# Substitutions in a minibinder against a bacterial dehydratase

The target is 3-hydroxyacyl-[acyl-carrier-protein] dehydratase from Paenibacillaceae.

Target sequence: MRFLMVDRIEEIVPAKEIKASKLITGDDPFACDPVSGEPGLWEGIAVEALCQAGAWLIMHSTEFRQRAVLLGAEQIVIHGRAVPGDVLQLHGELHSLDGQSAVFSGKGYVNGACMLELHYMMCALIPVEELEATEDVKRTFRLLRREISG

Starting minibinder: ERILTMRAVIVDGRPTVLMRNEKGRVVFRKVTYPLDDDNVLQVFQARDDDDEDWSTPLKVPVKKDLQVSPMDNEALLR

Predicted structure:
Amino acid sequence: MRFLMVDRIEEIVPAKEIKASKLITGDDPFACDPVSGEPGLWEGIAVEALCQAGAWLIMHSTEFRQRAVLLGAEQIVIHGRAVPGDVLQLHGELHSLDGQSAVFSGKGYVNGACMLELHYMMCALIPVEELEATEDVKRTFRLLRREISG
Amino acid sequence: ERILTMRAVIVDGRPTVLMRNEKGRVVFRKVTYPLDDDNVLQVFQARDDDDEDWSTPLKVPVKKDLQVSPMDNEALLR
Repeated sequence: MRFLMVDRIEEIVPAKEIKASKLITGDDPFACDPVSGEPGLWEGIAVEALCQAGAWLIMHSTEFRQRAVLLGAEQIVIHGRAVPGDVLQLHGELHSLDGQSAVFSGKGYVNGACMLELHYMMCALIPVEELEATEDVKRTFRLLRREISG
Repeated sequence: ERILTMRAVIVDGRPTVLMRNEKGRVVFRKVTYPLDDDNVLQVFQARDDDDEDWSTPLKVPVKKDLQVSPMDNEALLR
């Protein structure tokens, strides 16, 4: 099983902003209580998806030379939940990006209603090659940017 | 409406992401294990949004594969 929480990158403006999405499916192990079967995306996984969108923005903005290492976030606000059948729309922006660090904030939406806010996610930057081959990351990014699966 | 904070830390030599509620209790944990374990990544969440009973947390073990998460925190070991 992969730990990739972003299904599509719909729009991206280098060093500025990203719009991405995650489809919540009924067979997603994070979309229900694994014991009771009650539907609902884990709140921590919704936050992870938004963080991953920020990480994609950071990698793209550095031409895939650097990647984010999460340090933390000052405030996360949970207003609701996503259930199977929903699309979690992930919108976010960089407050800062330099050679050593980045700060990102974003929001998650379901059916136009904000369900999630992430304020001032702080990241350190490291070379992508310290963790994986840059071509593998670029290939994954290209798959997420497919226009025909709209 | 719930308010959380998030921190990345090292716990017992393992990169770990923690989310805490307003009472300071951990409600979500993502733990990276060494590559030679059966599970490279484990994700835990407290049962129910208001349930802080950590004795029966929700958990999903995730094996690392060839497709790498953009928020992989292995770099905290470096």

All structures and binding effects here are model predictions, and experiments might show something different.

The first variant, I3T with Q67W, scores about level with the starting design, which remains the current lead. Binder Ile3 rests against target Val77, which the smaller threonine only grazes. In a binder loop, Gln67 touches target Arg2, whereas tryptophan reaches target Trp56 and Met59. A gain at one site may offset a loss at the other.

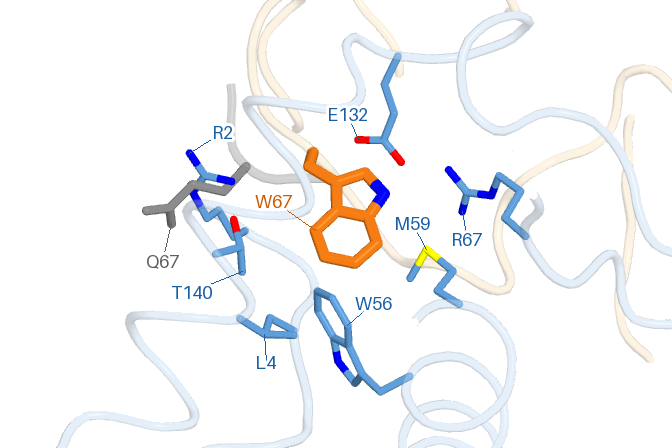
Q67W near target Arg2, Trp56 and Met59, with the old side chain gray, the new one orange and target residues blue. These views use one predicted model apiece and draw its polar contacts as dashes; the discussion ignores those that don't recur across predictions.

A8L with D65E leaves predicted binding essentially unchanged. On the binder's first strand, leucine keeps Ala8's backbone hydrogen bond and packing with target Leu71 but loses target Leu70, so its bulk finds no new partner. Binder loop residue 65 gives up its contact with target Arg2.

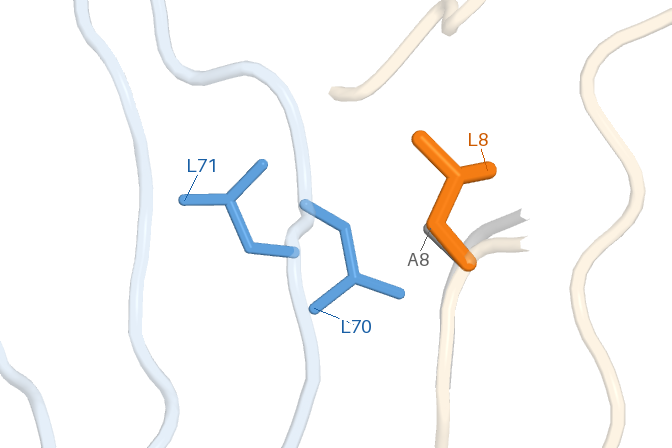
A8L beside target Leu70 and Leu71.

D65E alone also scores level with the current lead. The longer acidic side chain leaves target Arg2 and just brushes target Glu132, Ala133 and Asp136, suggesting that the original contact contributes little.

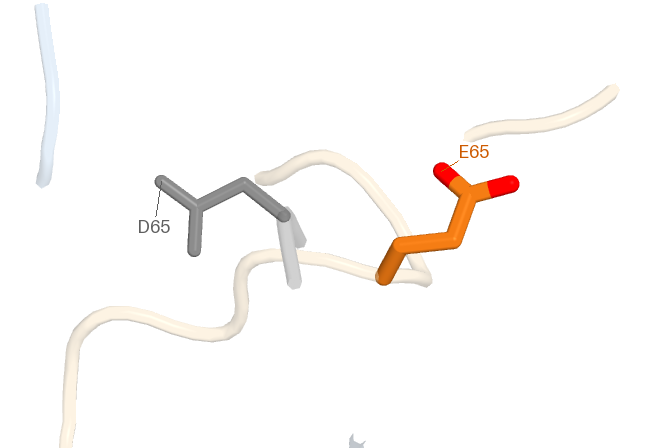
D65E, with the old binder laid onto the new pose and no target residue close enough to draw.

A variant with A8M and D72L is about as likely to bind as the current lead, by the model. Like leucine, methionine at binder position 8 keeps target Leu71 and loses Leu70. Binder Leu72 settles against target Arg67 and Leu131, which aspartate hardly reached, and forms a backbone hydrogen bond with target Ala68. These additions bring no net benefit.

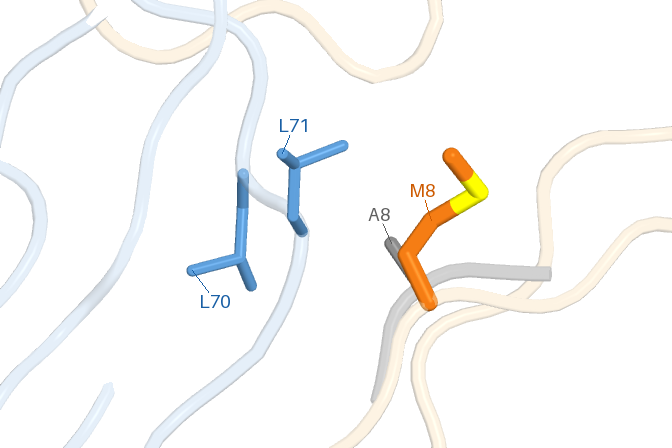
A8M beside target Leu70 and Leu71.

L4K makes little difference to predicted binding. On the binder's first strand, Leu4 lies against target Ile76 and Ile78. Lysine loses that hydrophobic packing but keeps the backbone hydrogen bond to Ile76. The strand's tip loosens, while binder Ile3 and Met6 pick up contacts that may compensate.

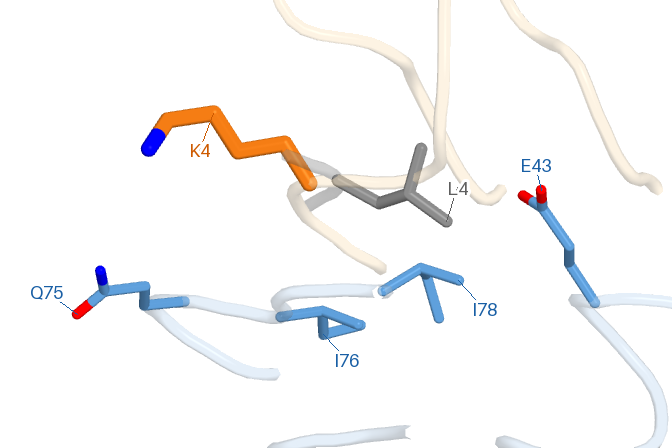
L4K near target Glu43, Ile76 and Ile78.

V27K with K59F is predicted to diminish binding sharply. Binder Val27 and Lys59, on the third and fifth strands, only skim target Glu43 and Trp42, respectively. The model cannot place the variant with confidence, so contacts do not explain the drop, and neither substitution can be singled out.

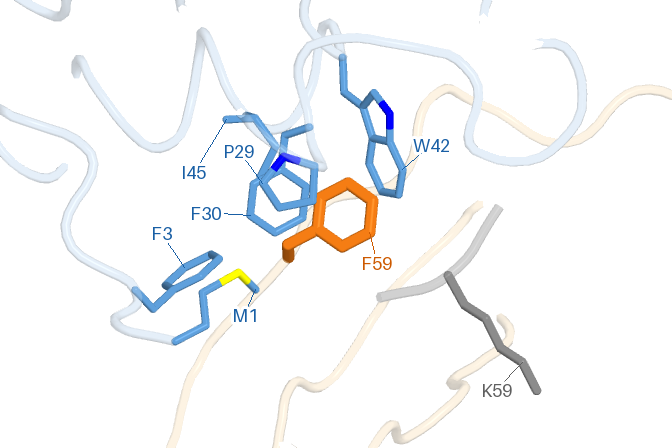
K59F, with the variant laid onto the earlier design's pose, near target Phe3, Phe30 and Trp42.

M19V with L58P scores below the current lead. Met19, on the binder's second strand, reaches target Gly44 and Val47, and the shorter valine loses both. On the fifth strand, proline gives up Leu58's contacts with target Asp33, Pro34 and Trp42, and the binder shifts. Either loss could matter, as could proline's tendency to disrupt strands.

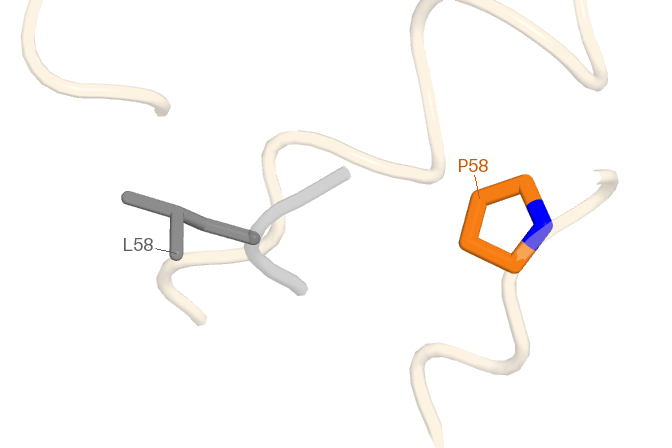
L58P, with the old binder laid onto the new pose and no target residue near enough to show.

F28L with D49E makes the design less likely to bind, by the model. Phe28, on the binder's third strand, covers target Gly44 and Ile45, while leucine retains only Gly44. Binder loop residue 49 no longer sits by the like charge of target Glu43, which should be harmless. That makes the lost ring the likelier cause, though the pair does not isolate it.

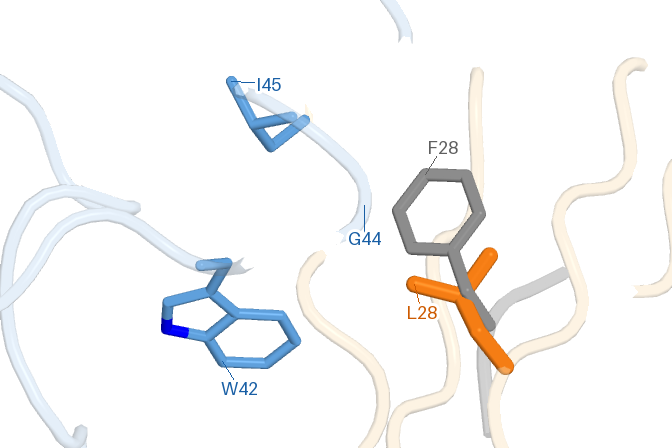
F28L beside target Trp42, Gly44 and Ile45.

K63E with Q67E has no clear effect on predicted binding. Binder Lys63 has no stable partner, and binder Gln67 touches target Arg2. Both glutamates merely graze that arginine, so the complementary charges yield no salt bridge.

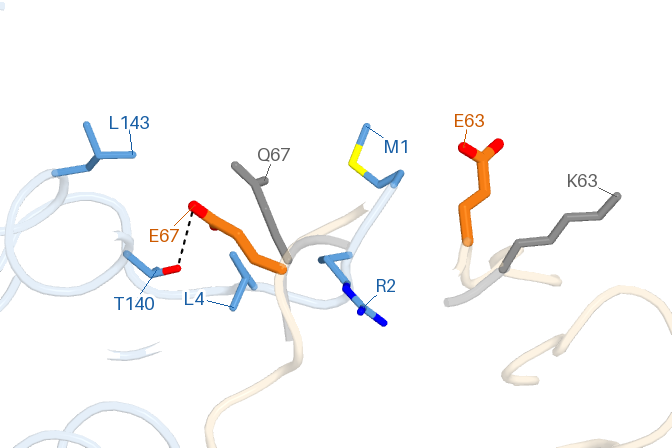
Q67E and K63E near target Met1, Arg2 and Leu4.

Q45S with P70A scores on a par with the current lead. On the binder's fourth strand, serine still touches target Trp42 but lacks Gln45's hydrogen bonds to the backbone of target Glu43 and Gly44. In a binder loop, alanine loses Pro70's packing against the target helix at Gln52, Ala55 and Trp56. The lost interactions appear dispensable here.

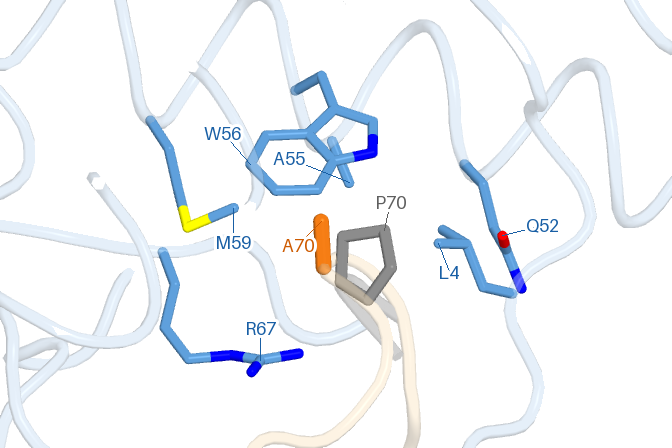
P70A near target Gln52, Ala55 and Trp56.

M6L leaves the design about equally likely to bind, by the model. Leucine preserves binder Met6's backbone hydrogen bond to target Ala73 and its packing with target Leu70 and Ile76, though it no longer reaches target Cys51. A hydrophobic side chain of similar size seems sufficient.

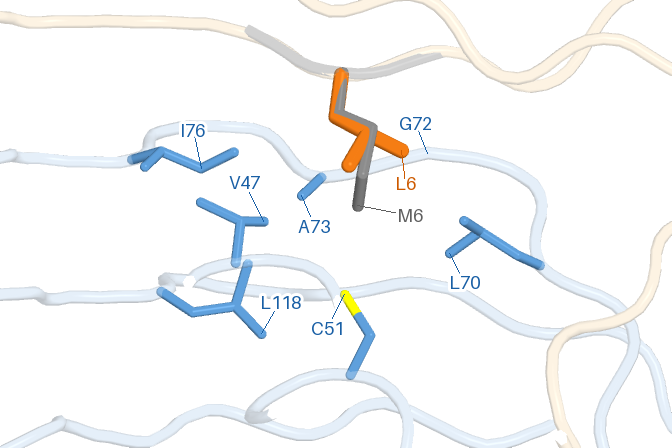
M6L among target Cys51, Leu70, Ala73 and Ile76.

F28L with K59Q scores far below the current lead. Binder Leu28 again loses target Ile45, now touching target Gly44 and Glu48, while binder residue 59 loses its faint contact with target Trp42. The binder also moves. Both F28L variants fare poorly, but so do both that replace Lys59, so either substitution could contribute.

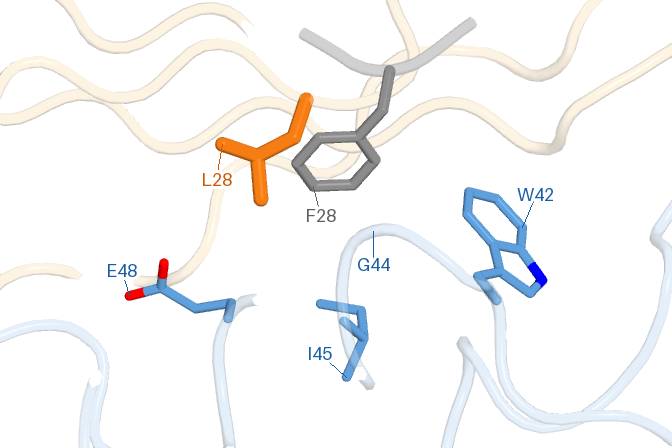
F28L with target Trp42, Gly44, Ile45 and Glu48.

L4A with F28Y is predicted to leave binding much as it is. Binder Ala4 keeps the backbone hydrogen bond to target Ile76 without leucine's packing, echoing L4K. Binder Tyr28 covers target Gly44 and Ile45 just as phenylalanine does, supporting the idea that this patch suits a flat aromatic ring.

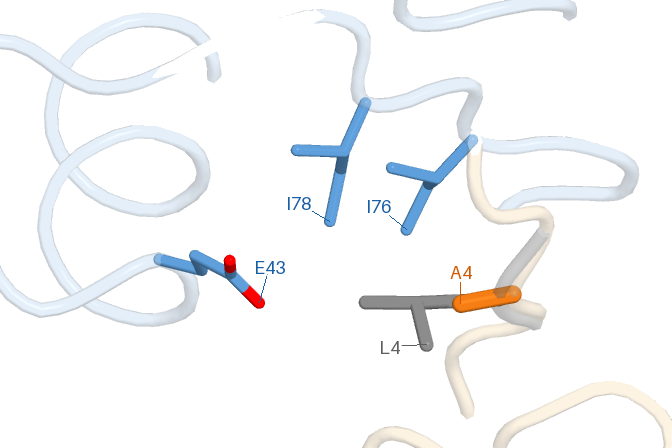
L4A near target Glu43, Ile76 and Ile78.

P70E scores about the same as the current lead, still the starting design. Glutamate abandons proline's contacts with target Gln52, Ala55 and Trp56, and the pose shifts, bringing binder Ser55 against target Pro34. Again, proline's packing on this helix looks optional.

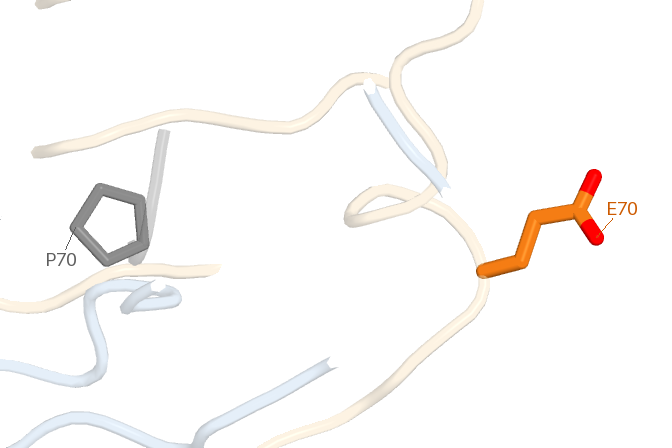
P70E, with the old binder laid onto the new pose and no target residue within drawing range.

A8G with D72E is predicted to boost binding, and this variant becomes the current lead. Binder Gly8 sheds alanine's packing but keeps the backbone hydrogen bond to target Leu71. Binder Glu72 forms a salt bridge with target Arg67, which the shorter aspartate scarcely touched. Elsewhere, binder Phe28 gains target Trp42 and binder Phe44 gains target Phe30, while binder Lys30, Leu41 and Val43 leave target Phe3. Glycine's flexibility, the salt bridge or both may encourage this rearrangement.

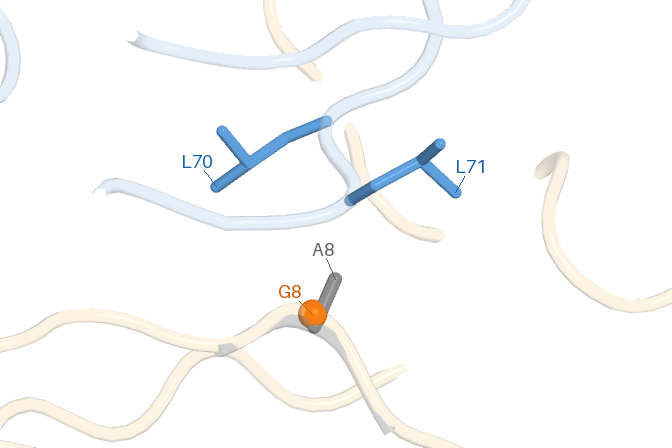
A8G beside target Leu70 and Leu71.

Added on top of that pair, A46R scores above the current lead and is carried forward. Ala46, on the binder's fourth strand, touches target Trp42. Arginine keeps that contact, extends to target Pro34 and forms a salt bridge with target Asp33. These gains apparently outweigh the nearby positive charge of target Arg81.

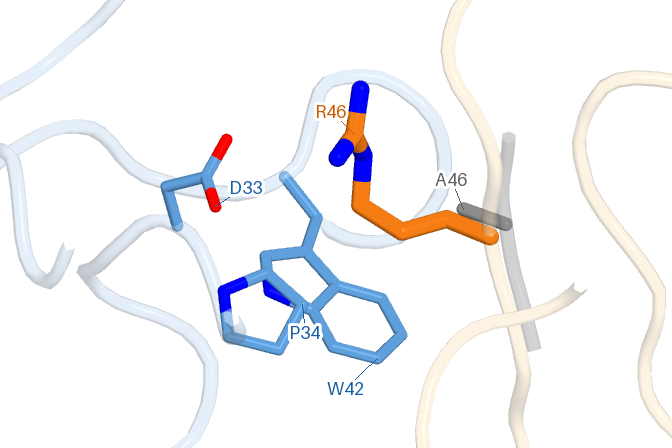
A46R with target Asp33, Pro34 and Trp42.

R46K makes the design far less likely to bind, by the model, so arginine stays. Despite having the same charge, lysine holds none of the contacts with target Asp33, Pro34 or Trp42, and the binder shifts. The site probably favors arginine's flat guanidinium group, which can both lie against rings and donate hydrogen bonds to a carboxylate.

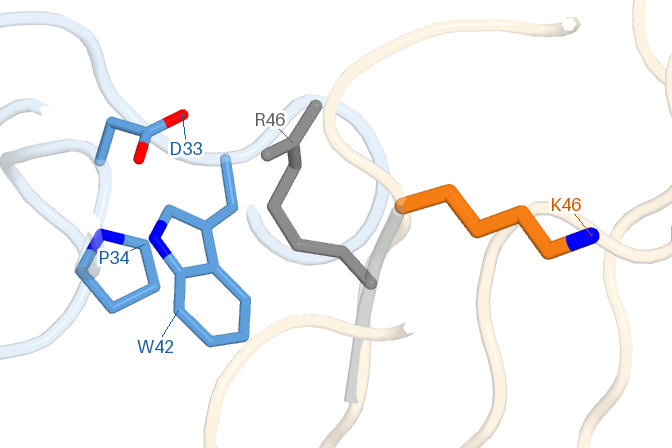
R46K with target Asp33, Pro34 and Trp42.

P70F is predicted to diminish binding greatly. In the current lead, binder Pro70 has left the target helix and lightly brushes target Val69 and Leu70. Phenylalanine finds no stable partner, the pose changes, and binder Arg2 and Leu4 lose packing against target Glu43. Alanine and glutamate were tolerated in the starting design, so the cost may reflect the ring's bulk or the loop's new setting.

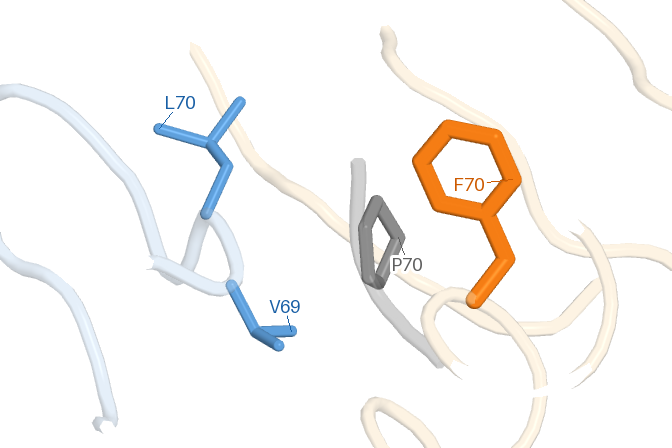
P70F near target Val69 and Leu70.

The best design carries A8G, D72E and A46R. It scores far above the start, and its interface is predicted with confidence.

Final sequence: ERILTMRGVIVDGRPTVLMRNEKGRVVFRKVTYPLDDDNVLQVFQRRDDDDEDWSTPLKVPVKKDLQVSPMENEALLR

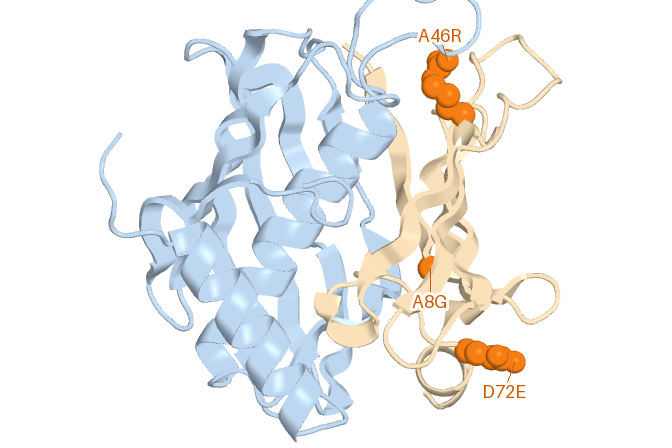
The final complex, with the target pale blue, the binder pale orange and side chains that differ from the start as orange spheres.

For this target, the predictions favor a binder strand that pairs with the target backbone, using positions 2, 4, 6 and 8 against target Ile78, Ile76, Ala73 and Leu71. Its side chains have some latitude: position 4 tolerates lysine or alanine in the starting design, position 6 accepts methionine or leucine, and extra bulk at position 8 shows no benefit.

Across the binder's sheet, they favor an aromatic ring at 28 over target Gly44 and Ile45, and arginine at 46 against target Asp33, Pro34 and Trp42. Hydrophobic binder residues Met19, Phe44 and Leu58 add packing, while binder Arg2 and Lys30 form salt bridges with target Glu43 and Glu48. Binder Gly8 and Glu72 are favored as a pair, although in the final complex it is binder Asp65 that bridges to target Arg67.

The clearest choices to avoid in the final binder, by the model, are lysine at 46 and phenylalanine at 70. Leucine at 28, replacements of Lys59, V27K and the combination of M19V with L58P also look risky, though that evidence comes only from paired substitutions.